Designing an antibody Fv against a HIT domain-containing protein

The target is a HIT domain-containing protein: MSEEPKELTLFEKIANHTIPSDMVYEDDLCCAFKDINPCAPVHIIVVPKVCDGLTQLRYMREDQEQLVGHLMRVVGIVAMQQHLEPGYRVVINDGPDAQQTVLHLHIHVIGGKKCGWPPV

The starting Fv, numbered sequentially along each chain, is: VH: EVQLVESGGGLVQPGRSLRLSCTASGFKFKLVYMDWVRQAPGKGLEWVAEIQSYTYGGHTEYAESVKGRFTISRDDSKSIVYLQMNSLRTEDTALYYCTRLKVVIILKIRISWFLVWGKGTTVTVSS VL: DIQMTQSPSSVSASVGDRVTITCRASQSISDLLNWYQQKPGKAPKLLIYKASTLQSGVPSRFSGSGSGTDFTLTISSLQPEDFASYFCQQSYSLPFTFGGGTKVEME

Predicted starting complex, target first:
């Protein structure tokens, strides 16, 4: 631990209810909320409540594998609650080429329309 | 390993006080709801009290039978939940379980269940 | 408070039997009902939450069904380790309330 955490990430502030959101799922490990600038009729962001060094998928530790597995389970739950039975796309952006702007792992759940192909 | 270990039970006279402790390990204690549930000898289960994570407001709730007499509290730095039991009555005689309540809120509907239980600590109130 | 009425209070059964336990709520609780198993001298253990969702590590012979006021727990083929007491619990509103329990015992 090279330095003390100085400020919560945007998503940590959403997860602890400091910043309002349209939250559709919450448990003791994670939450899911609607993207404020959706790219589809359904656009949900799933995040762990505590970043814990997991700014990007590339930094996932072995002891975080169960957490990330849980996030994927929650993606499925949220997708069905949002009536995405016809299908949906799951996106994790890692780094500048993927246009990641918040350094806190977050998973996009995108649906409610036919998604484009190729997937970029 | 997830564990809840209760302590502080014993034999007390009516009108006296007792403080139960529950030490938690194996999970992120500060993020979870904690509850006490009791079971009188040979009887069913009765919910007693709940404390939210302080992250989410730290609100407490009590069964009507104990309201005003019992106080639930938590020390997140030590991963301990407490039950302060004042003005004890013979009806409070029971095995007291500490529990981790799993809470899921989906589409603003709260879903919950008692995910982890301790072994319990016995409180006997008799003259 | 929501009263939970559980029946039967006890059942005598043999290994291999199908056992059905019912739980009735005094008002609709949607599907917000949980089932617990308690062996003598032990703490309760979660079996099923949200009426029908099996907790991780619980054998598939356990199943739950129901919505509204009427719920069932079924053990499809009773095993020696299933002789225990079973409790339902509503999680619809505080105070959380439990059924009176069903003791499943060897015939």
């Amino acid at each position: 631990m090279s330095e003390e955490p100085k400020e919560l990430t945007l998503f940590e502030k959403i997860a602890n209810h400091t910043i309002p959101s349209d939250m559709v799922y919450e448990d003791d490990l994670c939450c899911a909320f609607k993207d404020i600038n959706p790219c589809a009729p359904v656009h949900i962001i799933v995040v762990p409540k505590v970043c814990d060094g997991l700014t990007q998928l590339r930094y996932m530790r072995e002891d975080q594998e169960q957490l990330v597995g849980h996030l994927m389970r929650v993606v499925g739950i949220v997708a069905m609650q949002q009536h995405l039975e016809p299908g949906y796309r799951v996106v994790i952006n890692d780094g500048p080429d993927a246009q990641q702007t918040v350094l806190h792992l977050h998973i996009h759940v995108i649906g409610g329309k036919k998604c484009g192909w190729p997937p970029v | 390993e997830v564990q809840l270990v209760e302590s502080g039970g014993g034999l007390v006279q009516p009108g006296r006080s007792l403080r139960l402790s529950c030490t938690a390990s194996g999970f992120k204690f500060k993020l979870v709801y904690m509850d006490w549930v009791r079971q009188a000898p040979g009887k069913g289960l009765e919910w007693v009290a709940e404390i939210q994570s302080y992250t989410y407001g730290g609100h407490t709730e009590y069964a009507e039978s104990v309201k005003g007499r019992f106080t639930i509290s938590r020390d997140d730095s030590k991963s301990i939940v407490y039950l302060q039991m004042n003005s004890l009555r013979t009806e409070d005689t029971a095995l007291y379980y500490c529990t981790r309540l799993k809470v899921v809120i989906i589409l603003k509907i709260r879903i919950s269940w008692f995910l982890v239980w301790g072994k319990g600590t016995t409180v006997t109130v008799s003259s | 408070d929501i009263q939970m009425t559980q029946s039967p209070s006890s059942v005598s059964a043999s290994v291999g039997d199908r056992v059905t336990i019912t739980c009735r709520a005094s008002q609709s609780i949607s599907d917000l009902l949980n089932w617990y198993q308690q062996k003598p001298g032990k703490a309760p253990k979660l079996l099923i939450y949200k009426a029908s969702t099996l907790q991780s590590g619980v054998p598939s012979r356990f199943s739950g069904s129901g919505s509204g006021t009427d719920f069932t727990l079924t053990i499809s083929s009773l095993q020696p380790e299933d002789f225990a007491s079973y409790f339902c619990q509503q999680s619809y509103s505080l105070p959380f309330t439990f059924g009176g329990g069903t003791k499943v015992e060897m015939e």

The structures here are computed rather than measured, so every effect on binding is a prediction.

Round 1 changes VH valine 103 to tyrosine, in CDR-H3, and is predicted to be tolerated, with no real gain. Neither version settles reliably on the target, so there are no contacts to compare. The starting design remains the current lead.

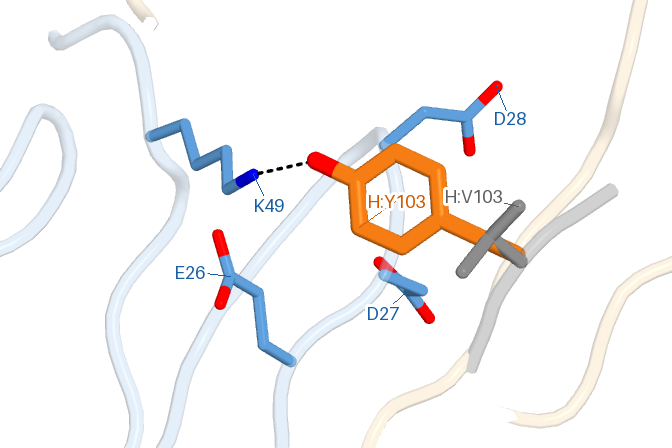
VH valine 103 (gray) to tyrosine (orange), with target Glu26, Asp27, Asp28 and Lys49 in blue. The close-ups each come from a single predicted structure, whose polar contacts are dashed; the discussion ignores those that don't recur across predictions.

Round 2 changes VH lysine 102 to alanine, which is expected to hurt. It strips a long, positively charged side chain from CDR-H3, but without a dependable pose before or after, no particular contact can be blamed. The lysine stays.

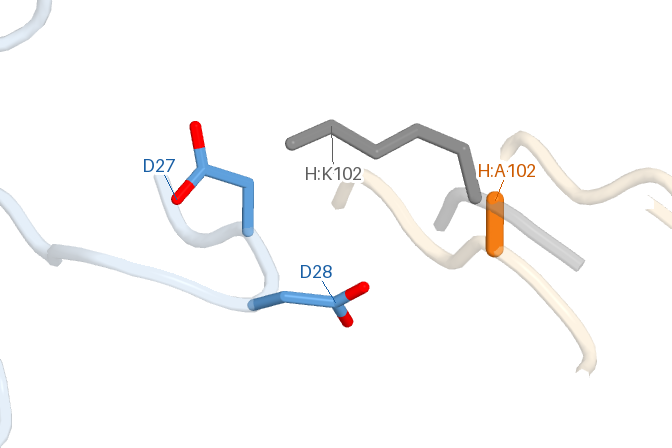
VH lysine 102 to alanine, with target Asp27 and Asp28.

In round 3, VH isoleucine 106 to valine is predicted to be damaging. The loop loses only a methyl group, and with the Fv still not convincingly placed, the structures offer no explanation. Isoleucine is retained.

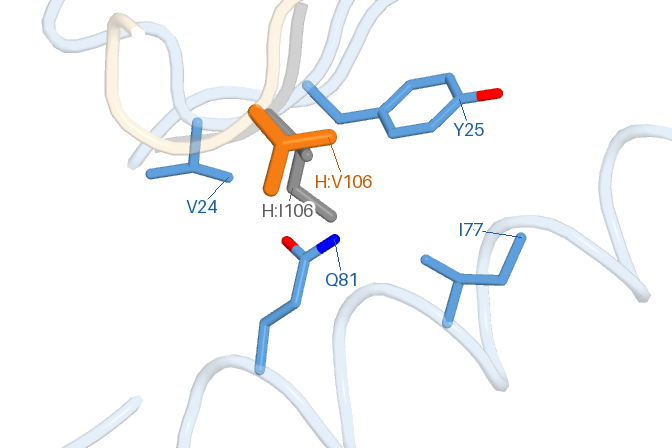
VH isoleucine 106 to valine, with target Val24, Tyr25, Ile77 and Gln81.

Round 4 takes VH leucine 107 to asparagine and is predicted to be advantageous. A credible pose now appears, in which this CDR-H3 residue makes a main-chain hydrogen bond to the backbone of target Val24, in a strand, and rests against Gln81, in a helix. Leucine has the same backbone groups, so the gain may come from a smaller, polar side chain sitting more comfortably beside the glutamine. This becomes the current lead.

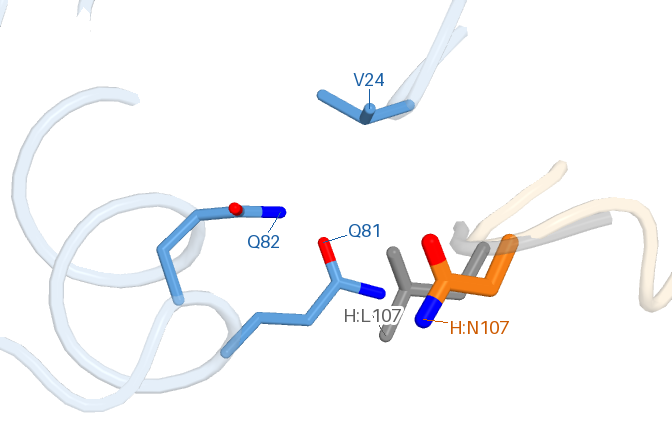
VH leucine 107 to asparagine, with target Val24, Gln81 and Gln82.

Round 5, VH valine 104 to aspartate, is expected to hurt badly. In the current lead this CDR-H3 valine lies against target Tyr25; with aspartate, the Fv has no reliable placement. A carboxylate is probably costly to pull out of water against an aromatic ring, especially with acidic residues following along the target chain. The change is dropped.

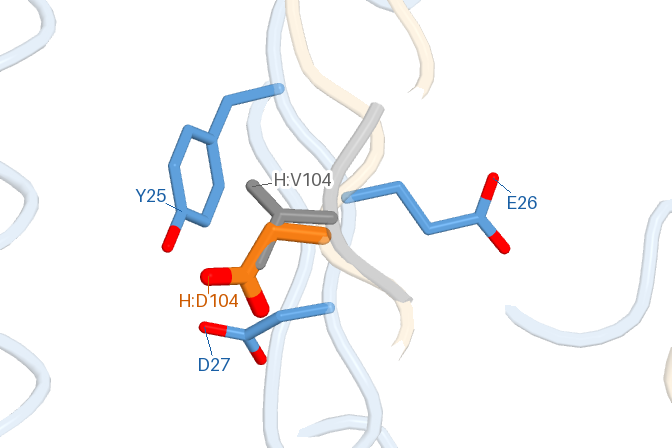
VH valine 104 to aspartate, laid onto the earlier design's pose, with target Tyr25, Glu26 and Asp27.

Round 6 changes VH lysine 108 to histidine and is predicted to be damaging. Either residue at this CDR-H3 position only grazes target Asp22 and Met23, so the contacts do not explain the difference. Losing positive charge near the aspartate is one possibility. Lysine is kept.

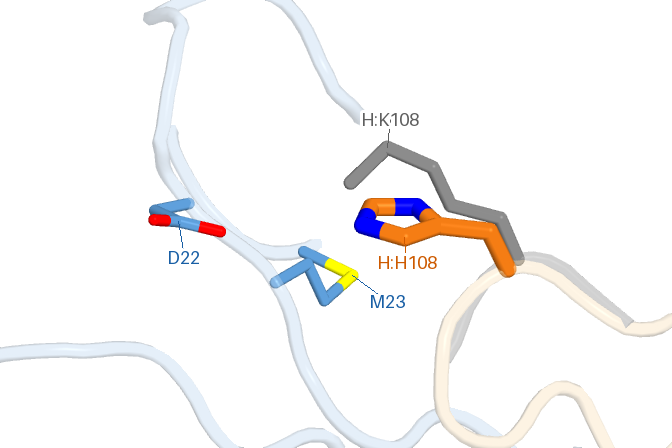
VH lysine 108 to histidine, with target Asp22 and Met23.

Round 7 pairs VH leucine 31 to phenylalanine with VH valine 32 to tyrosine, and the combination is predicted to be severely damaging. These CDR-H1 residues touch target Val50 and Asp28, respectively, and the variant no longer has a well-defined pose. Two aromatic rings may be more than the space allows, though their effects cannot be separated. Neither is kept.

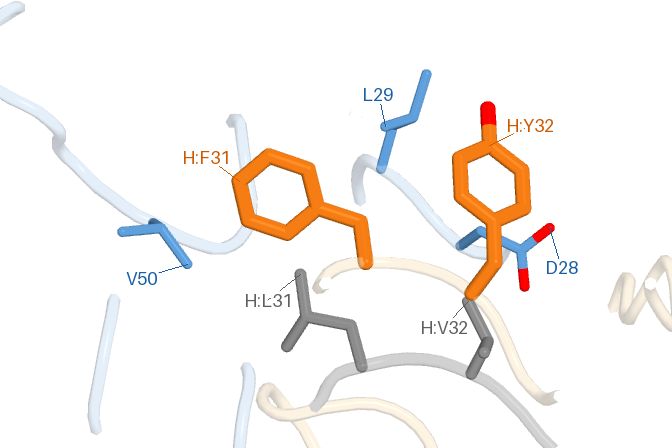
VH leucine 31 to phenylalanine and valine 32 to tyrosine, with target Asp28, Leu29 and Val50.

In round 8, VH valine 32 to aspartate and VH tyrosine 56 to isoleucine are together expected to hurt greatly. Beforehand, VH Val32 meets target Asp28, while VH Tyr56, in CDR-H2, lies against target His17 and Lys49 and hydrogen bonds to the lysine. Afterwards the pose is uncertain. Repulsion between the aspartates, loss of the tyrosine's contacts, or both could be responsible, and the current lead stands.

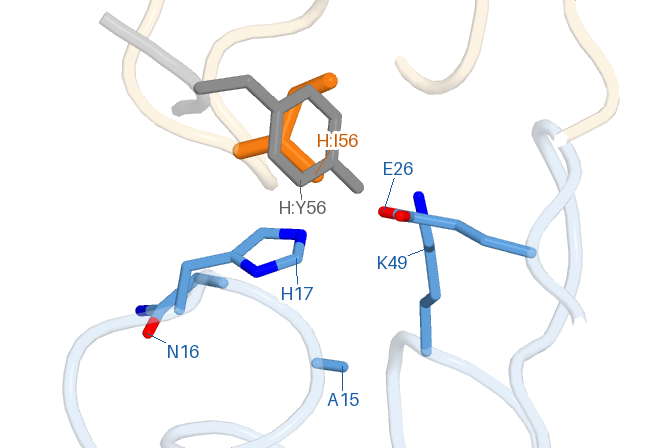
VH tyrosine 56 to isoleucine, with target Asn16, His17, Glu26 and Lys49.

Round 9 changes VH leucine 31 to aspartate, which is predicted to be strongly damaging. Leucine offers a nonpolar contact to target Val50, whereas the aspartate variant has no trustworthy pose. A negative charge likely suits neither that valine nor nearby target Asp28, and leucine stays.

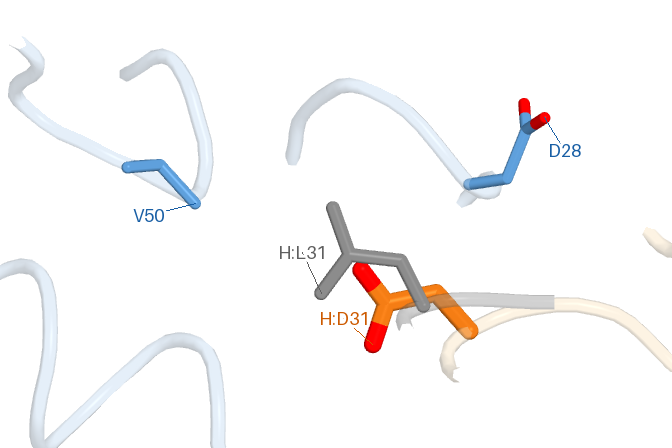
VH leucine 31 to aspartate, with target Asp28 and Val50.

Round 10, VH tyrosine 56 to histidine, is expected to help. The smaller ring keeps the contact with target His17 but trades Lys49 for Glu26, which it both touches and hydrogen bonds to. Meanwhile, neighboring VH Thr55 picks up a hydrogen bond to target Lys49. The benefit plausibly comes from CDR-H2 now giving each of these charged residues a polar partner. Histidine joins VH Asn107 in the current lead.

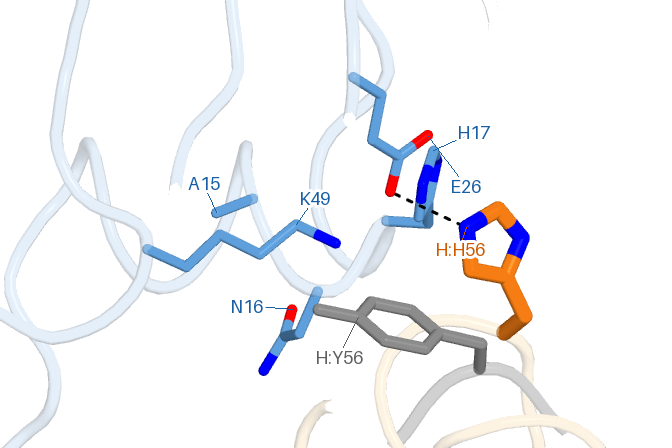
VH tyrosine 56 to histidine, with target Asn16, His17, Glu26 and Lys49.

Round 11 combines VH glycine 57 to serine with VH valine 104 to isoleucine, and is predicted to be advantageous. Position 57, in CDR-H2, has no persistent target contact as either residue, and position 104 stays against target Tyr25. Isoleucine may cover that ring more fully, or serine may steady its loop, but neither can be credited alone. Both pass into the current lead.

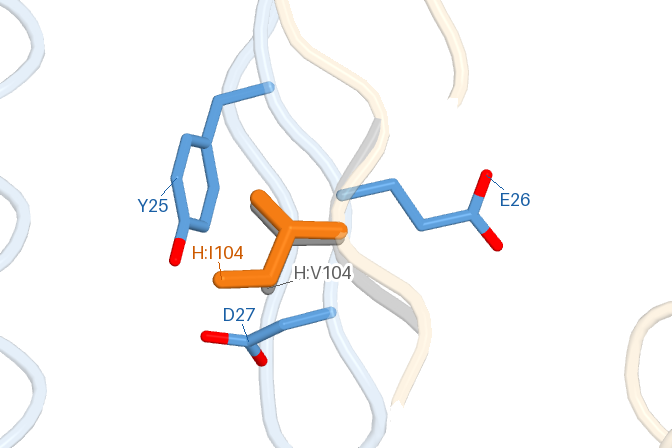
VH valine 104 to isoleucine, with target Tyr25, Glu26 and Asp27.

In round 12, VH threonine 55 to leucine is expected to hurt severely. Threonine sits against target Asn16 and hydrogen bonds to Lys49. Leucine touches both but loses the hydrogen bond, and VH His56 no longer packs against target Glu26. A nonpolar side chain here seems to unsettle the polar arrangement around CDR-H2, so threonine is retained.

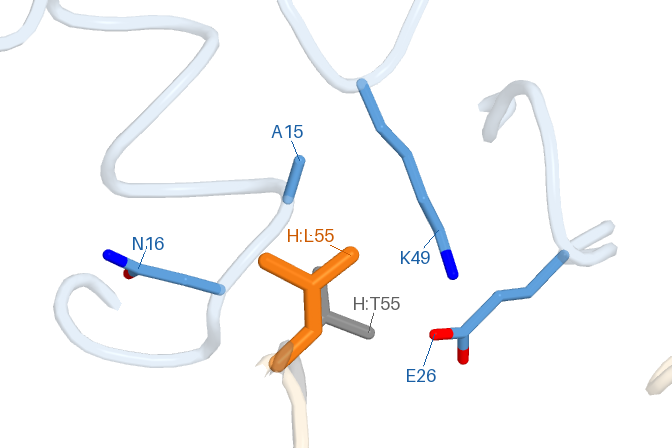
VH threonine 55 to leucine, with target Ala15, Asn16, Glu26 and Lys49.

Round 13 takes VH leucine 31 to histidine and is predicted to be damaging. In the current lead the leucine now leans on target Asp28; histidine reaches both Asp28 and Val50. The wider contact does not explain the loss, although an aliphatic preference here would fit the aspartate and phenylalanine variants too. The change is set aside.

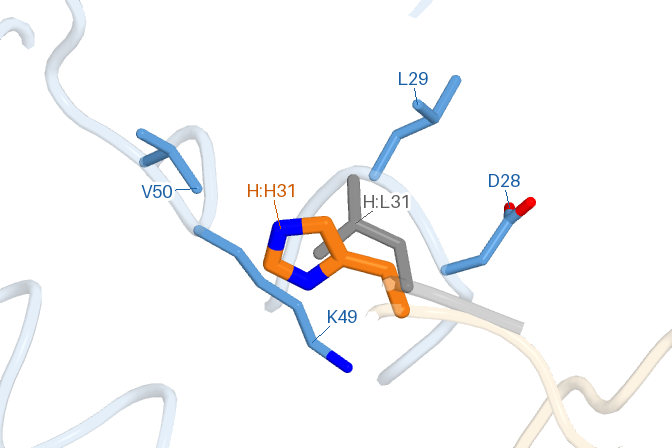
VH leucine 31 to histidine, with target Asp28, Leu29, Lys49 and Val50.

Round 14 brings together VH valine 103 to tyrosine and VH isoleucine 105 to valine, a pair expected to hurt. Where VH Val103 only brushes target Glu26, Asp27 and Asp28, tyrosine presses against them and hydrogen bonds to Lys49. VH position 105 keeps its backbone bond to target Glu26 but loses its packing there.

Elsewhere, the hydrogen bonds from VH Thr55 to target Lys49 and from VH Asn107 to target Val24 disappear, as does the packing of VH His56 against target Glu26. These losses appear to outweigh the new contacts. Tyrosine alone is tolerated in round 1, but in a design without a settled pose, so the blame cannot be pinned on position 105. Neither change is carried forward.

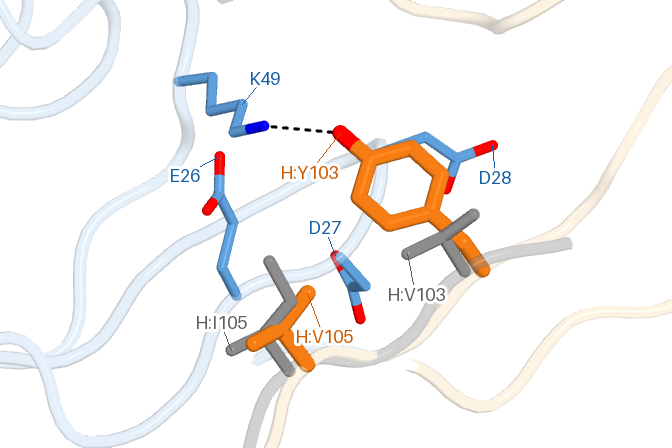
VH valine 103 to tyrosine and isoleucine 105 to valine, with target Glu26, Asp27, Asp28 and Lys49.

Round 15 changes VH isoleucine 106 to threonine and VH asparagine 107 to phenylalanine, and is predicted to be highly damaging. The isoleucine nestles against target Tyr25 and Gln81, whereas threonine offers only a hydrogen bond to Gln81. Phenylalanine preserves the backbone bond to target Val24 and spreads over Val24, Gln81 and Gln82. Uncovering Tyr25 could be the cost, as could setting a large hydrophobic ring beside the glutamines. The current lead is unchanged.

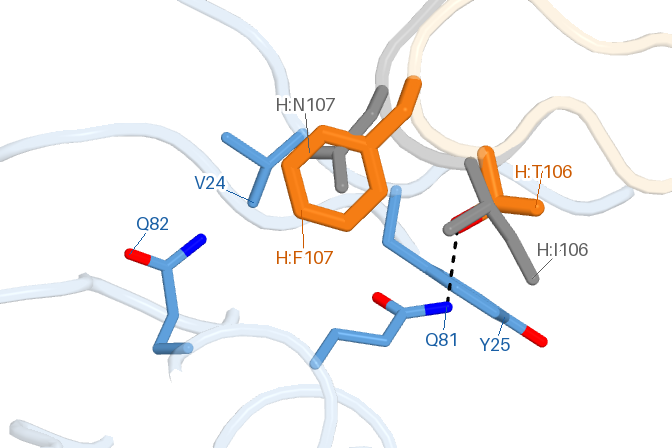
VH isoleucine 106 to threonine and asparagine 107 to phenylalanine, with target Val24, Tyr25, Gln81 and Gln82.

Round 16, VH threonine 55 to valine, is expected to hurt badly. Like leucine, valine touches target Asn16 and Lys49 without the hydrogen bond, and VH His56 again loses its packing against target Glu26. Valine is nearly threonine's shape, with a methyl in place of the hydroxyl, so this points to the missing hydroxyl, more than bulk, as the trouble in both variants. Threonine stays.

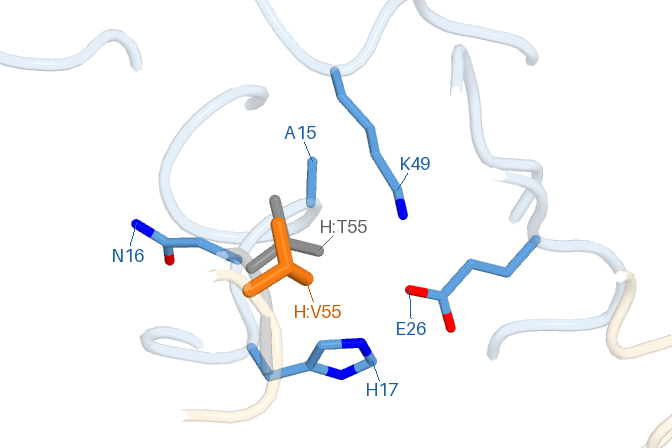
VH threonine 55 to valine, with target Asn16, His17, Glu26 and Lys49.

In round 17, VH arginine 100 to lysine together with VH asparagine 107 to isoleucine is predicted to be damaging. The CDR-H3 arginine forms a salt bridge with target Asp28, while lysine, equally charged but shorter, finds no lasting contact. Isoleucine holds the backbone bond to target Val24 and adds contact with Gln81. The lost salt bridge is a plausible cause, though a hydrophobic residue at 107 may contribute. Both changes are dropped.

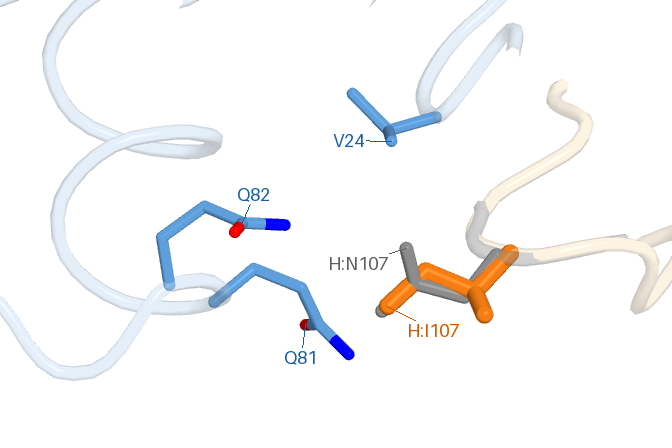
VH asparagine 107 to isoleucine, with target Val24, Gln81 and Gln82.

The best design overall is the one from round 11, carrying VH His56, Ser57, Ile104 and Asn107. It is predicted to be far better than the start, with moderate confidence in its modeled interface. Its sequence is: VH: EVQLVESGGGLVQPGRSLRLSCTASGFKFKLVYMDWVRQAPGKGLEWVAEIQSYTHSGHTEYAESVKGRFTISRDDSKSIVYLQMNSLRTEDTALYYCTRLKVIIINKIRISWFLVWGKGTTVTVSS VL: DIQMTQSPSSVSASVGDRVTITCRASQSISDLLNWYQQKPGKAPKLLIYKASTLQSGVPSRFSGSGSGTDFTLTISSLQPEDFASYFCQQSYSLPFTFGGGTKVEME

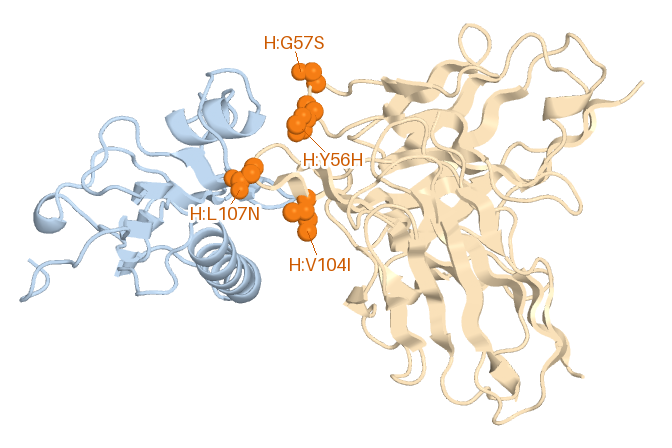
The whole final complex, with the target pale blue, the Fv pale orange and side chains that differ from the start as orange spheres.

The predictions favor a binder that lays CDR-H3 along the target strand from Val24 to Glu26, with VH rather than VL supplying the contacts. The backbones of VH Ile105 and Asn107 bond to those of target Glu26 and Val24, while branched hydrophobic side chains at VH 104 and 106 cover target Tyr25. At VH 107, small, polar asparagine appears preferable to a hydrophobic residue. Target Asp28 calls for positive partners, receiving salt bridges from VH Arg100 and Lys102, with aliphatic VH Leu31 and Val32 alongside. In CDR-H2, the models favor a hydroxyl at VH 55 for target Lys49 and a histidine at VH 56 for target His17 and Glu26.

They argue against acidic residues at VH 31 or 104, nonpolar replacements for VH Thr55, shortening VH Ile106, and giving up the lysines at VH 102 and 108. Paired changes also cast doubt on aromatic bulk in CDR-H1 and an acid at VH 32. Extra contact is not by itself expected to help, particularly when it displaces the hydrogen bonds and salt bridges already in place.